Designing a nanobody against Stage V sporulation protein S

The target is Stage V sporulation protein S from Chloroflexota, or possibly one domain of it: MDIIKVKANSRTAAVAGAIAGVVREHHRADVQAIGAGAINQAVKALVLAKGYLAEDGINVIFIPEFVDVDIDGKVRTAIKLSVEPR

The starting binder is a nanobody (VHH): QVQLVETGGGLVQPGGSLRLSCTASGFTFSDYWMNWVRQAPGKGLEWLSLISDSGGFTSYADSVKGRFTISRDNAKNTLYLQMNSLQPDDTAVYFCARDSPGIISFDVDDLAHWGQGTQVTVSS

Predicted complex (target, then binder):
Amino acid sequence: MDIIKVKANSRTAAVAGAIAGVVREHHRADVQAIGAGAINQAVKALVLAKGYLAEDGINVIFIPEFVDVDIDGKVRTAIKLSVEPR
Amino acid sequence: QVQLVETGGGLVQPGGSLRLSCTASGFTFSDYWMNWVRQAPGKGLEWLSLISDSGGFTSYADSVKGRFTISRDNAKNTLYLQMNSLQPDDTAVYFCARDSPGIISFDVDDLAHWGQGTQVTVSS
């Protein structure tokens, strides 16, 4: 399953469209964000994606967890948001 | 051994159209979201568009929305960019690019593999 990587400067509408697209095709999505700005953008995008998916009759929940990721040889703590149908 | 080769660039008059192709080899093309990026003379890299692995989702930068269309043919391992209503400001080298395995991103800094680019020149 591909991970949707969100940054503080990511456009909310684009991320939301990608989340909805992945959920429509694969029935779930994983979203990853590091740092407060990226997490804010990821949550905003998830709210928009939930709205888009509700119009299609798809109801999703978001499950956050900490994960460690390797960035340039260093371990960084990220938030992974699992998007799953209800 | 990942290889991306862009073709279809050239000289076109303002208002004209071009279709760029990107032929992929050395990886399973249908498993990856693909991107188009351009670099105008003396400018930085500009992300233009992406398309999902199946082709079911597309997204565009505001600068090209409505004029450019991304598509793919997974049977031919080929990514396309249809460019309509071209203007002098669209003059650039155009690249196709792929994310790292298992990653979908929206930033040129996260794209792992790039083609060598094809020149598009829009001039009278």

The site combines a target strand (Ile3, Ile4, Lys5), loop residues (Met1, Asp2, Lys7, Arg11) and a helical face (Ala14, Val15, Gly17, Ala18, Gly21, Val22, Glu25). At the start, the binder's CDR3 loop pairs with the strand through backbone hydrogen bonds and forms salt bridges with the two lysines, while binder Trp33, Phe57 and Phe106 lie against the helix.

All structures and outcomes here come from computation, not from measurement. Residues are numbered sequentially along each chain rather than by an antibody scheme. Each trial mutates the reference, meaning the best design so far, and is compared with it.

1. What does p.Ser100Ala/p.Asp107Gln do in CDR3? Prediction: The pair is computed to be strongly unfavorable. In the reference, binder Ser100 has no steady target contact, while Asp107 rests against target Lys7 and forms a salt bridge with it. The variant cannot be placed confidently on the target. Losing the negative charge is a plausible cause, but the two mutations are not tested separately.

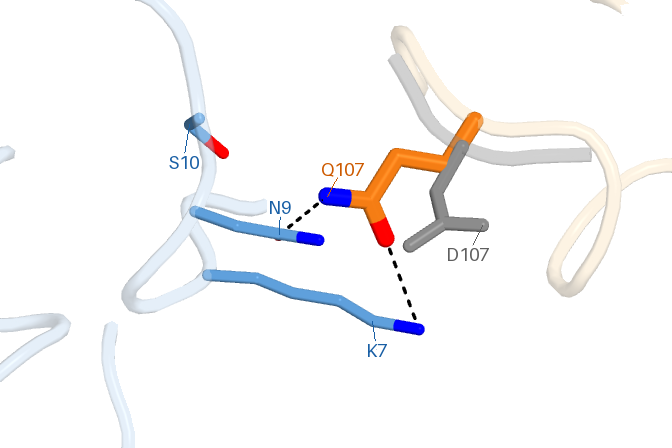
Binder p.Asp107Gln near target Lys7, Asn9 and Ser10, with the old side chain gray, the new one orange and target residues blue. The close-ups each come from a single predicted structure, whose polar contacts are dashed; only those that persist from model to model count as bonds in the text.

2. How does p.Gly102Arg/p.Ile103Val fare, where CDR3 meets the target strand? Prediction: Predicted affinity rises, and this variant becomes the reference. Binder Arg102 keeps glycine's backbone hydrogen bond to target Ile3 and adds packing against Asp2, whose charge may suit it. Val103 touches target Lys5 as isoleucine did. Elsewhere, binder Asp99 replaces Asp110 in the salt bridge to Lys5, while Ile104 and Asp107 lose their packing against target Asp2 and Lys7, respectively. Neither mutation can take sole credit.

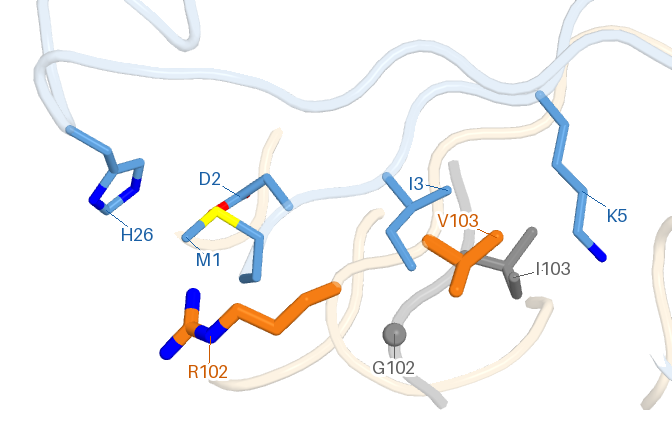
Binder p.Gly102Arg/p.Ile103Val with target Met1, Asp2, Ile3, Lys5 and His26.

3. What follows from p.Val108Ile, which adds one carbon to CDR3? Prediction: It is expected to hurt badly. Binder Val108 makes no lasting contact with the target, yet the isoleucine variant has no reliable binding geometry. The contacts do not explain this result.

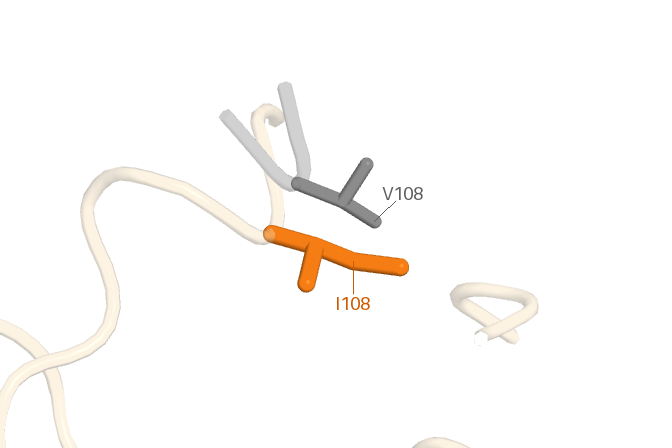
Binder p.Val108Ile, with no target residue close enough to draw.

4. What about a positive charge in CDR3, through p.Ser100Arg? Prediction: The mutation is predicted to be deleterious. Serine has no steady partner, whereas arginine sits close to target Lys5. Repulsion between the two positive charges may outweigh the packing that binder Asp107 regains against target Lys7.

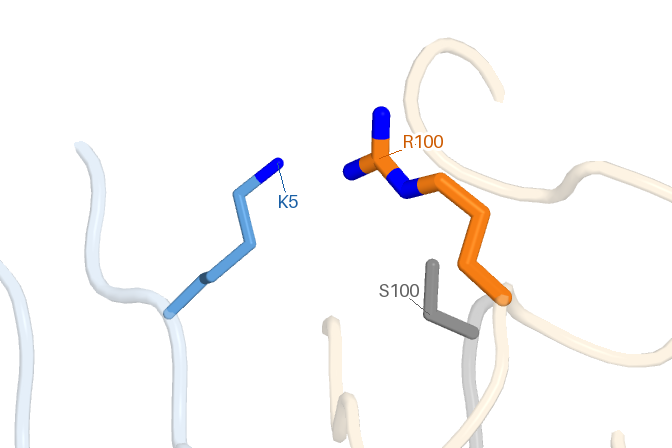
Binder p.Ser100Arg beside target Lys5.

5. How does CDR3 respond to p.Ile104Trp? Prediction: Predicted affinity falls sharply. Binder Ile104 makes backbone hydrogen bonds with target Ile3 and Lys5 and nestles against Ile4. With tryptophan, no dependable complex emerges. The large ring may not fit while the two backbones stay paired.

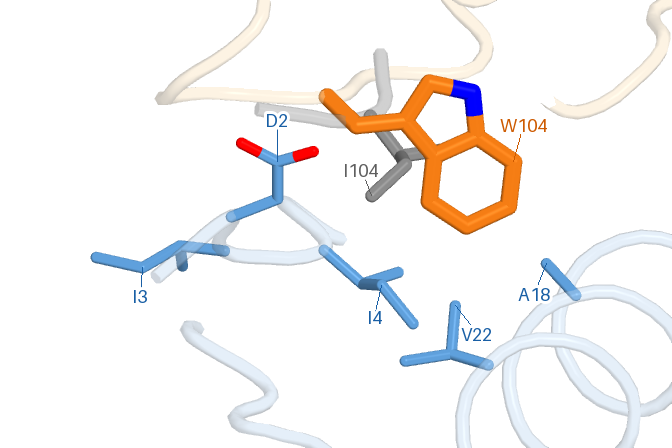
Binder p.Ile104Trp among target Asp2, Ile3, Ile4, Ala18 and Val22.

6. What happens when CDR2 and CDR3 change together in p.Phe57Leu/p.Arg102Lys? Prediction: This is computed to be highly unfavorable. Binder Phe57 covers target Gly17 and Ala18, and Arg102 contacts target Asp2 and Ile3. The variant's placement is uncertain. A flat ring may cover those small helix residues better than branched leucine does, although the lysine could also be responsible.

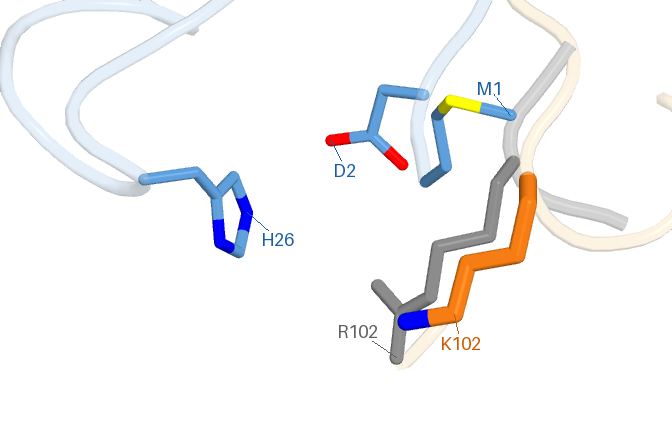
Binder p.Arg102Lys with target Met1, Asp2 and His26.

7. What comes of lengthening a CDR2 acid with p.Asp53Glu? Prediction: It is predicted to be neutral, so the reference stays. Binder Asp53 lies near two target acids, Asp2 and Glu25. Glutamate adds a hydrogen bond to target His26 but remains near both, so any repulsion probably persists.

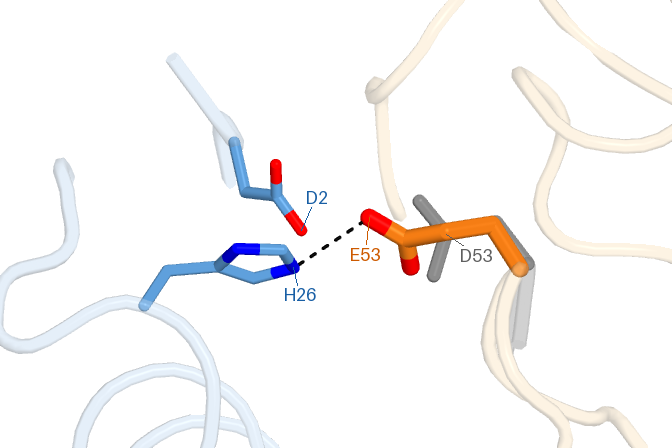
Binder p.Asp53Glu near target Asp2 and His26.

8. Where does p.Phe57Ile/p.Arg102Tyr take the design? Prediction: Predicted affinity falls steeply. The mutations remove the binder's ring over target Gly17 and Ala18 and its positive charge beside target Asp2. No trustworthy arrangement is found for the variant, and either loss could matter.

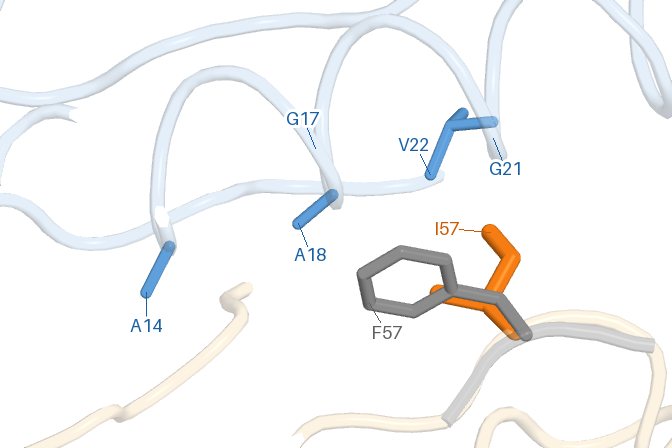
Binder p.Phe57Ile, laid onto the earlier design's pose, with target Ala14, Gly17, Ala18, Gly21 and Val22.

9. What is the effect of p.Trp33Ile in CDR1? Prediction: It is predicted to be beneficial, and Ile33 enters the reference. Binder Trp33 lies against target Ala18 and Val22, whereas isoleucine only grazes target Asp2. Reduced contact does not explain the gain. Perhaps the smaller side chain lets neighboring loops settle better.

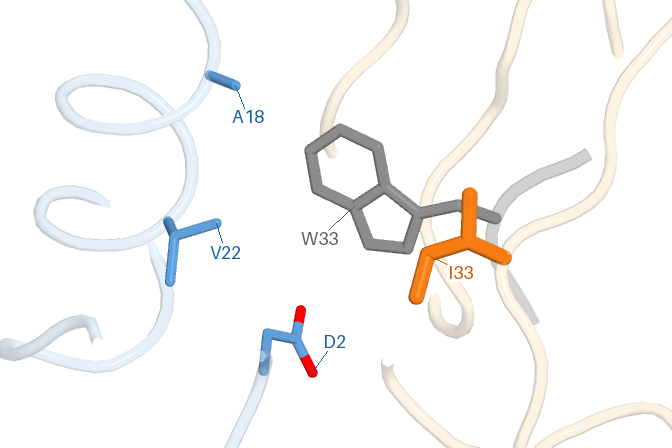
Binder p.Trp33Ile with target Asp2, Ala18 and Val22.

10. Does p.Ser52Arg in CDR2 help or hurt? Prediction: It is expected to hurt greatly. Binder Ser52 just brushes target Glu25. Arginine forms salt bridges with target Asp2 and Glu25 and a hydrogen bond to His26, while binder Arg102 loses its packing against target Met1. These mostly attractive changes do not account for the result, though fitting a long, charged side chain here may be costly.

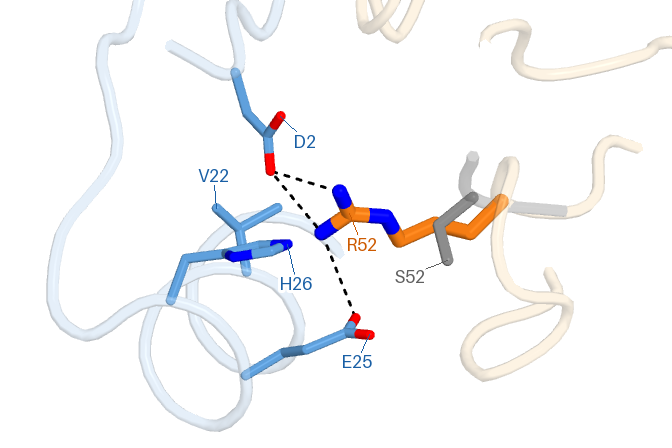
Binder p.Ser52Arg among target Asp2, Val22, Glu25 and His26.

11. What if CDR2 gains a hydroxyl through p.Gly56Ser? Prediction: Predicted affinity is essentially unchanged, and the reference keeps Gly56. Glycine's faint contact with target Glu25 becomes a hydrogen bond with serine. Such a bond may bring little if it merely replaces one to water.

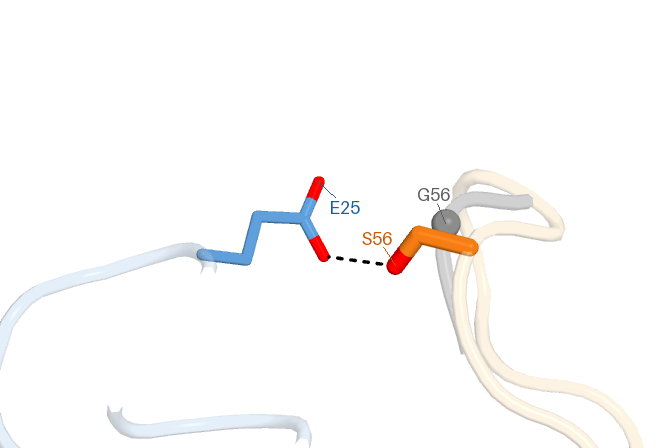
Binder p.Gly56Ser beside target Glu25.

12. How does p.Ile33Trp/p.Ala112Gly, in CDR1 and CDR3, compare? Prediction: The combination is predicted to be strongly deleterious. Binder position 33 trades its light touch on target Asp2 for the earlier packing against Ala18 and Val22, and binder Arg102 gains a salt bridge with Asp2. Position 112 has no steady target contact in either form. Trial 9 suggests that tryptophan contributes to the loss, but glycine's share is unknown.

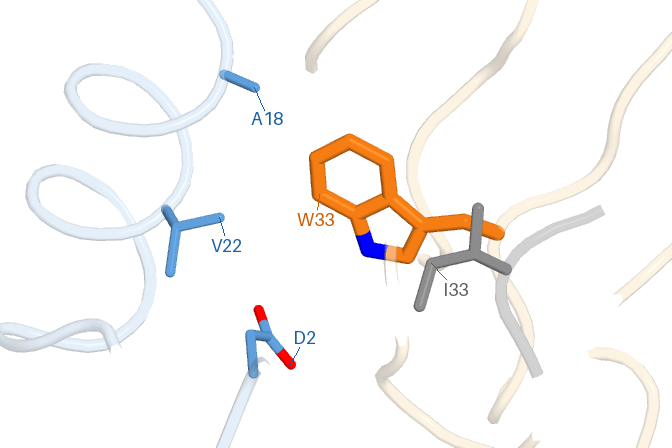
Binder p.Ile33Trp with target Asp2, Ala18 and Val22.

13. What should we expect of p.Gly56Ala/p.Ile104Asp? Prediction: Together they are computed to be very unfavorable. In the reference, binder Gly56 skims target Glu25, while Ile104 pairs with the target strand and leans on Ile4. The variant has no convincing docked position. An acid probably suits that nonpolar setting poorly, though the alanine may contribute too.

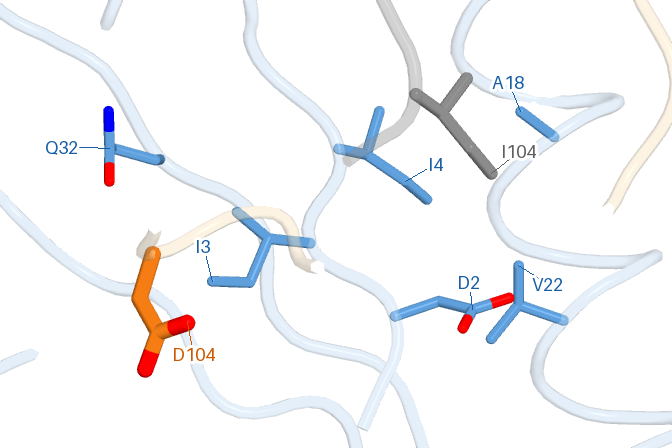
Binder p.Ile104Asp, laid onto the earlier design's pose, with target Asp2, Ile3, Ile4, Ala18, Val22 and Gln32.

14. Which way does p.Phe57Tyr/p.Val103Ile move the design? Prediction: Predicted affinity falls a long way. Like phenylalanine, binder Tyr57 covers target Gly17, Ala18 and Gly21, and it adds a hydrogen bond to the Ala18 backbone. Binder Ile103 keeps valine's contact with target Lys5 and also reaches Ile3. The added contacts leave the loss unexplained, although burying a hydroxyl could carry a penalty.

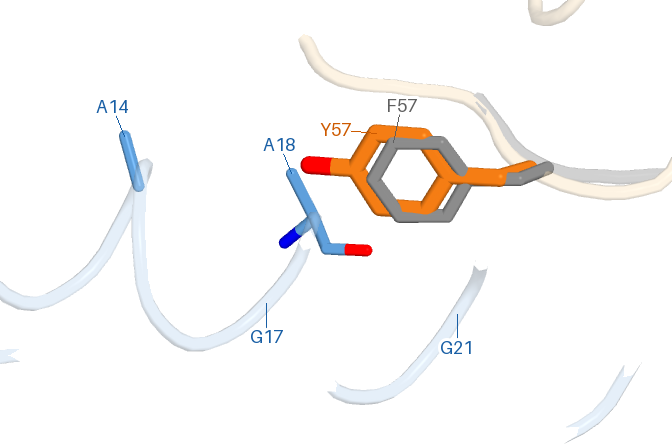
Binder p.Phe57Tyr with target Ala14, Gly17, Ala18 and Gly21.

15. And what of p.Phe57Tyr/p.Ile104Thr? Prediction: This pairing is expected to hurt severely. Binder Phe57 sits on the target helix and Ile104 on the strand, but the variant is modelled too uncertainly to assign contacts. Both mutations bring hydroxyls to nonpolar contacts, which may be the difficulty.

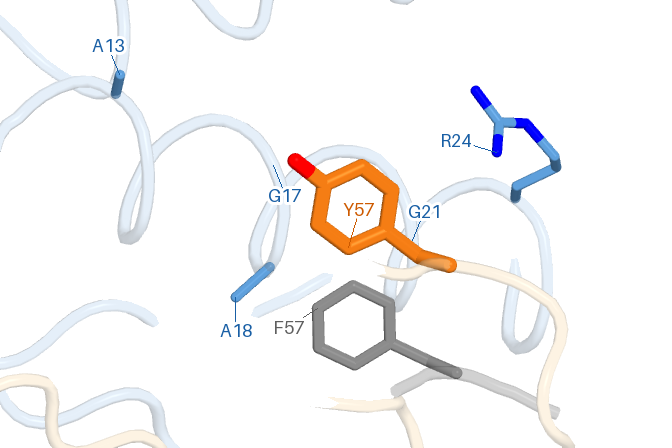
Binder p.Phe57Tyr with target Ala13, Gly17, Ala18, Gly21 and Arg24.

16. What results from p.Ser54Tyr/p.Arg102Val, in CDR2 and CDR3? Prediction: The change is predicted to be highly deleterious. Binder Ser54 hydrogen-bonds to target Glu25, while Arg102 lies against target Met1 and Asp2 and bonds to the Ile3 backbone. The variant finds no well-defined position. Crowding at 54 or shorter reach at 102 could each be the cause.

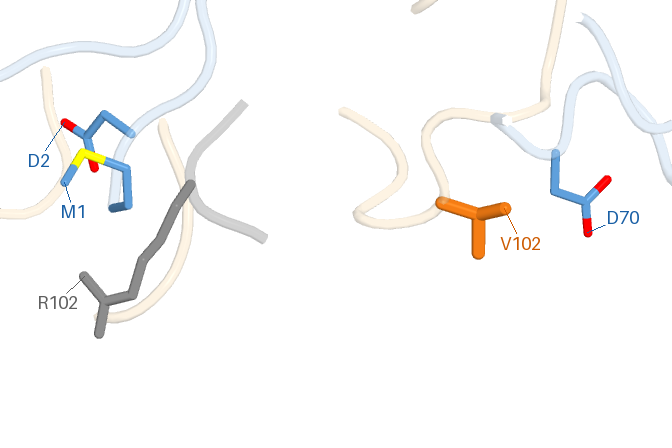
Binder p.Arg102Val, laid onto the earlier design's pose, with target Met1, Asp2 and Asp70.

17. What happens with p.Asp53Glu/p.Ala112Gly? Prediction: The pair is computed to be favorable, and both mutations join the reference. Binder Glu53 stays near the like charge of target Asp2, as aspartate did, and neither Ala112 nor Gly112 steadily contacts the target. The contacts therefore offer no explanation. Trials 7 and 12 carry these mutations separately and alongside Trp33, so their effects may depend on context.

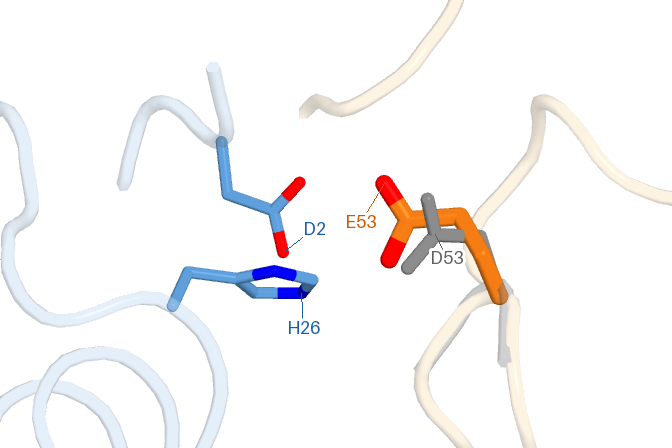
Binder p.Asp53Glu beside target Asp2 and His26.

18. How does an added acid in CDR3, p.Ser105Glu, perform? Prediction: Predicted affinity falls markedly. Binder Ser105 makes only glancing contact with target Lys5. Glutamate could in principle pair with that lysine, but no reliable complex is obtained. It may disturb the loop between binder Ile104 and Phe106.

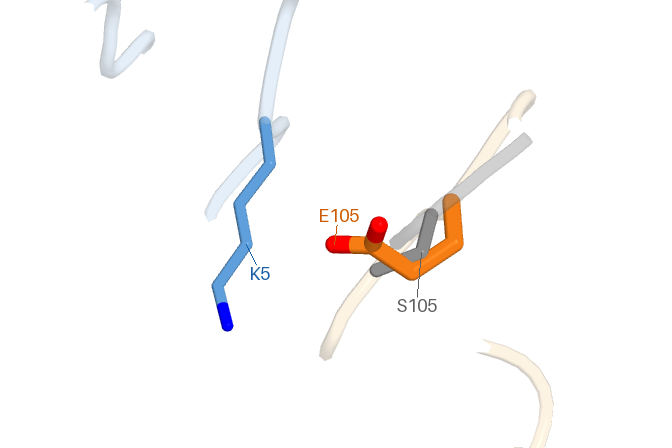
Binder p.Ser105Glu near target Lys5.

19. What does p.Ser52Lys/p.Arg102Tyr bring? Prediction: It is expected to hurt substantially. Where binder Ser52 hardly reaches target Glu25, lysine forms salt bridges with both Asp2 and Glu25. Binder Tyr102 keeps the backbone bond to target Ile3 but loses arginine's packing against Met1 and Asp2. Binder Phe57 also loses target Gly21, while Asp107 gains packing against target Lys7. The result echoes trial 10, though either mutation could be responsible.

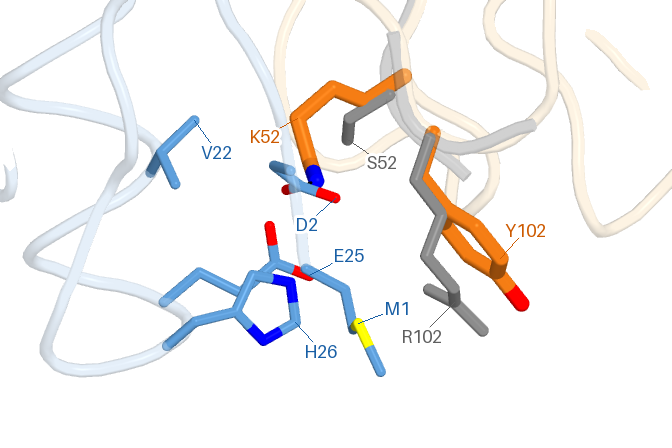
Binder p.Ser52Lys/p.Arg102Tyr with target Met1, Asp2, Val22, Glu25 and His26.

The best design is the one from trial 17, whose predicted affinity is far above that of the start. It carries p.Trp33Ile/p.Asp53Glu/p.Gly102Arg/p.Ile103Val/p.Ala112Gly, and its interface is modelled with confidence.

Its sequence is: QVQLVETGGGLVQPGGSLRLSCTASGFTFSDYIMNWVRQAPGKGLEWLSLISESGGFTSYADSVKGRFTISRDNAKNTLYLQMNSLQPDDTAVYFCARDSPRVISFDVDDLGHWGQGTQVTVSS

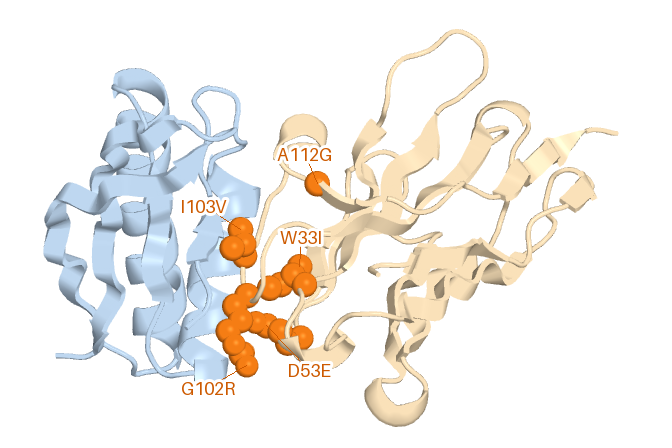
The whole final complex, with the target pale blue, the binder pale orange and side chains that differ from the start as orange spheres.

What, then, does this target want from a binder? Along the strand, the predictions favor a CDR3 whose backbone at positions 102 and 104 pairs with target Ile3 and Lys5. They favor the branched, nonpolar Ile104 against target Ile4, together with Arg102 over target Met1 and Asp2 and Val103 beside Lys5. Binder acids meet the target's lysines: Asp99 pairs with Lys5, and Asp107 and Asp110 with Lys7.

On the helix, the favored design lays nonpolar rings over small residues. Binder Phe57 covers target Gly17, Ala18 and Gly21, while Phe106, which is never varied, covers Ala14, Val15 and Ala18. Every replacement of Phe57 fares poorly, though always alongside another mutation. The predictions also favor keeping small serines at binder positions 52 and 54 near target Glu25, isoleucine over tryptophan at 33, and Glu53 with Gly112 as a pair.

They argue against tryptophan at binder position 104, and less directly against polar residues there. They also disfavor arginine at 100, long positive side chains at 52, glutamate at 105 and isoleucine at 108. Extra salt bridges and hydrogen bonds are a poor guide on their own here, since several variants gain them with no rise in predicted affinity.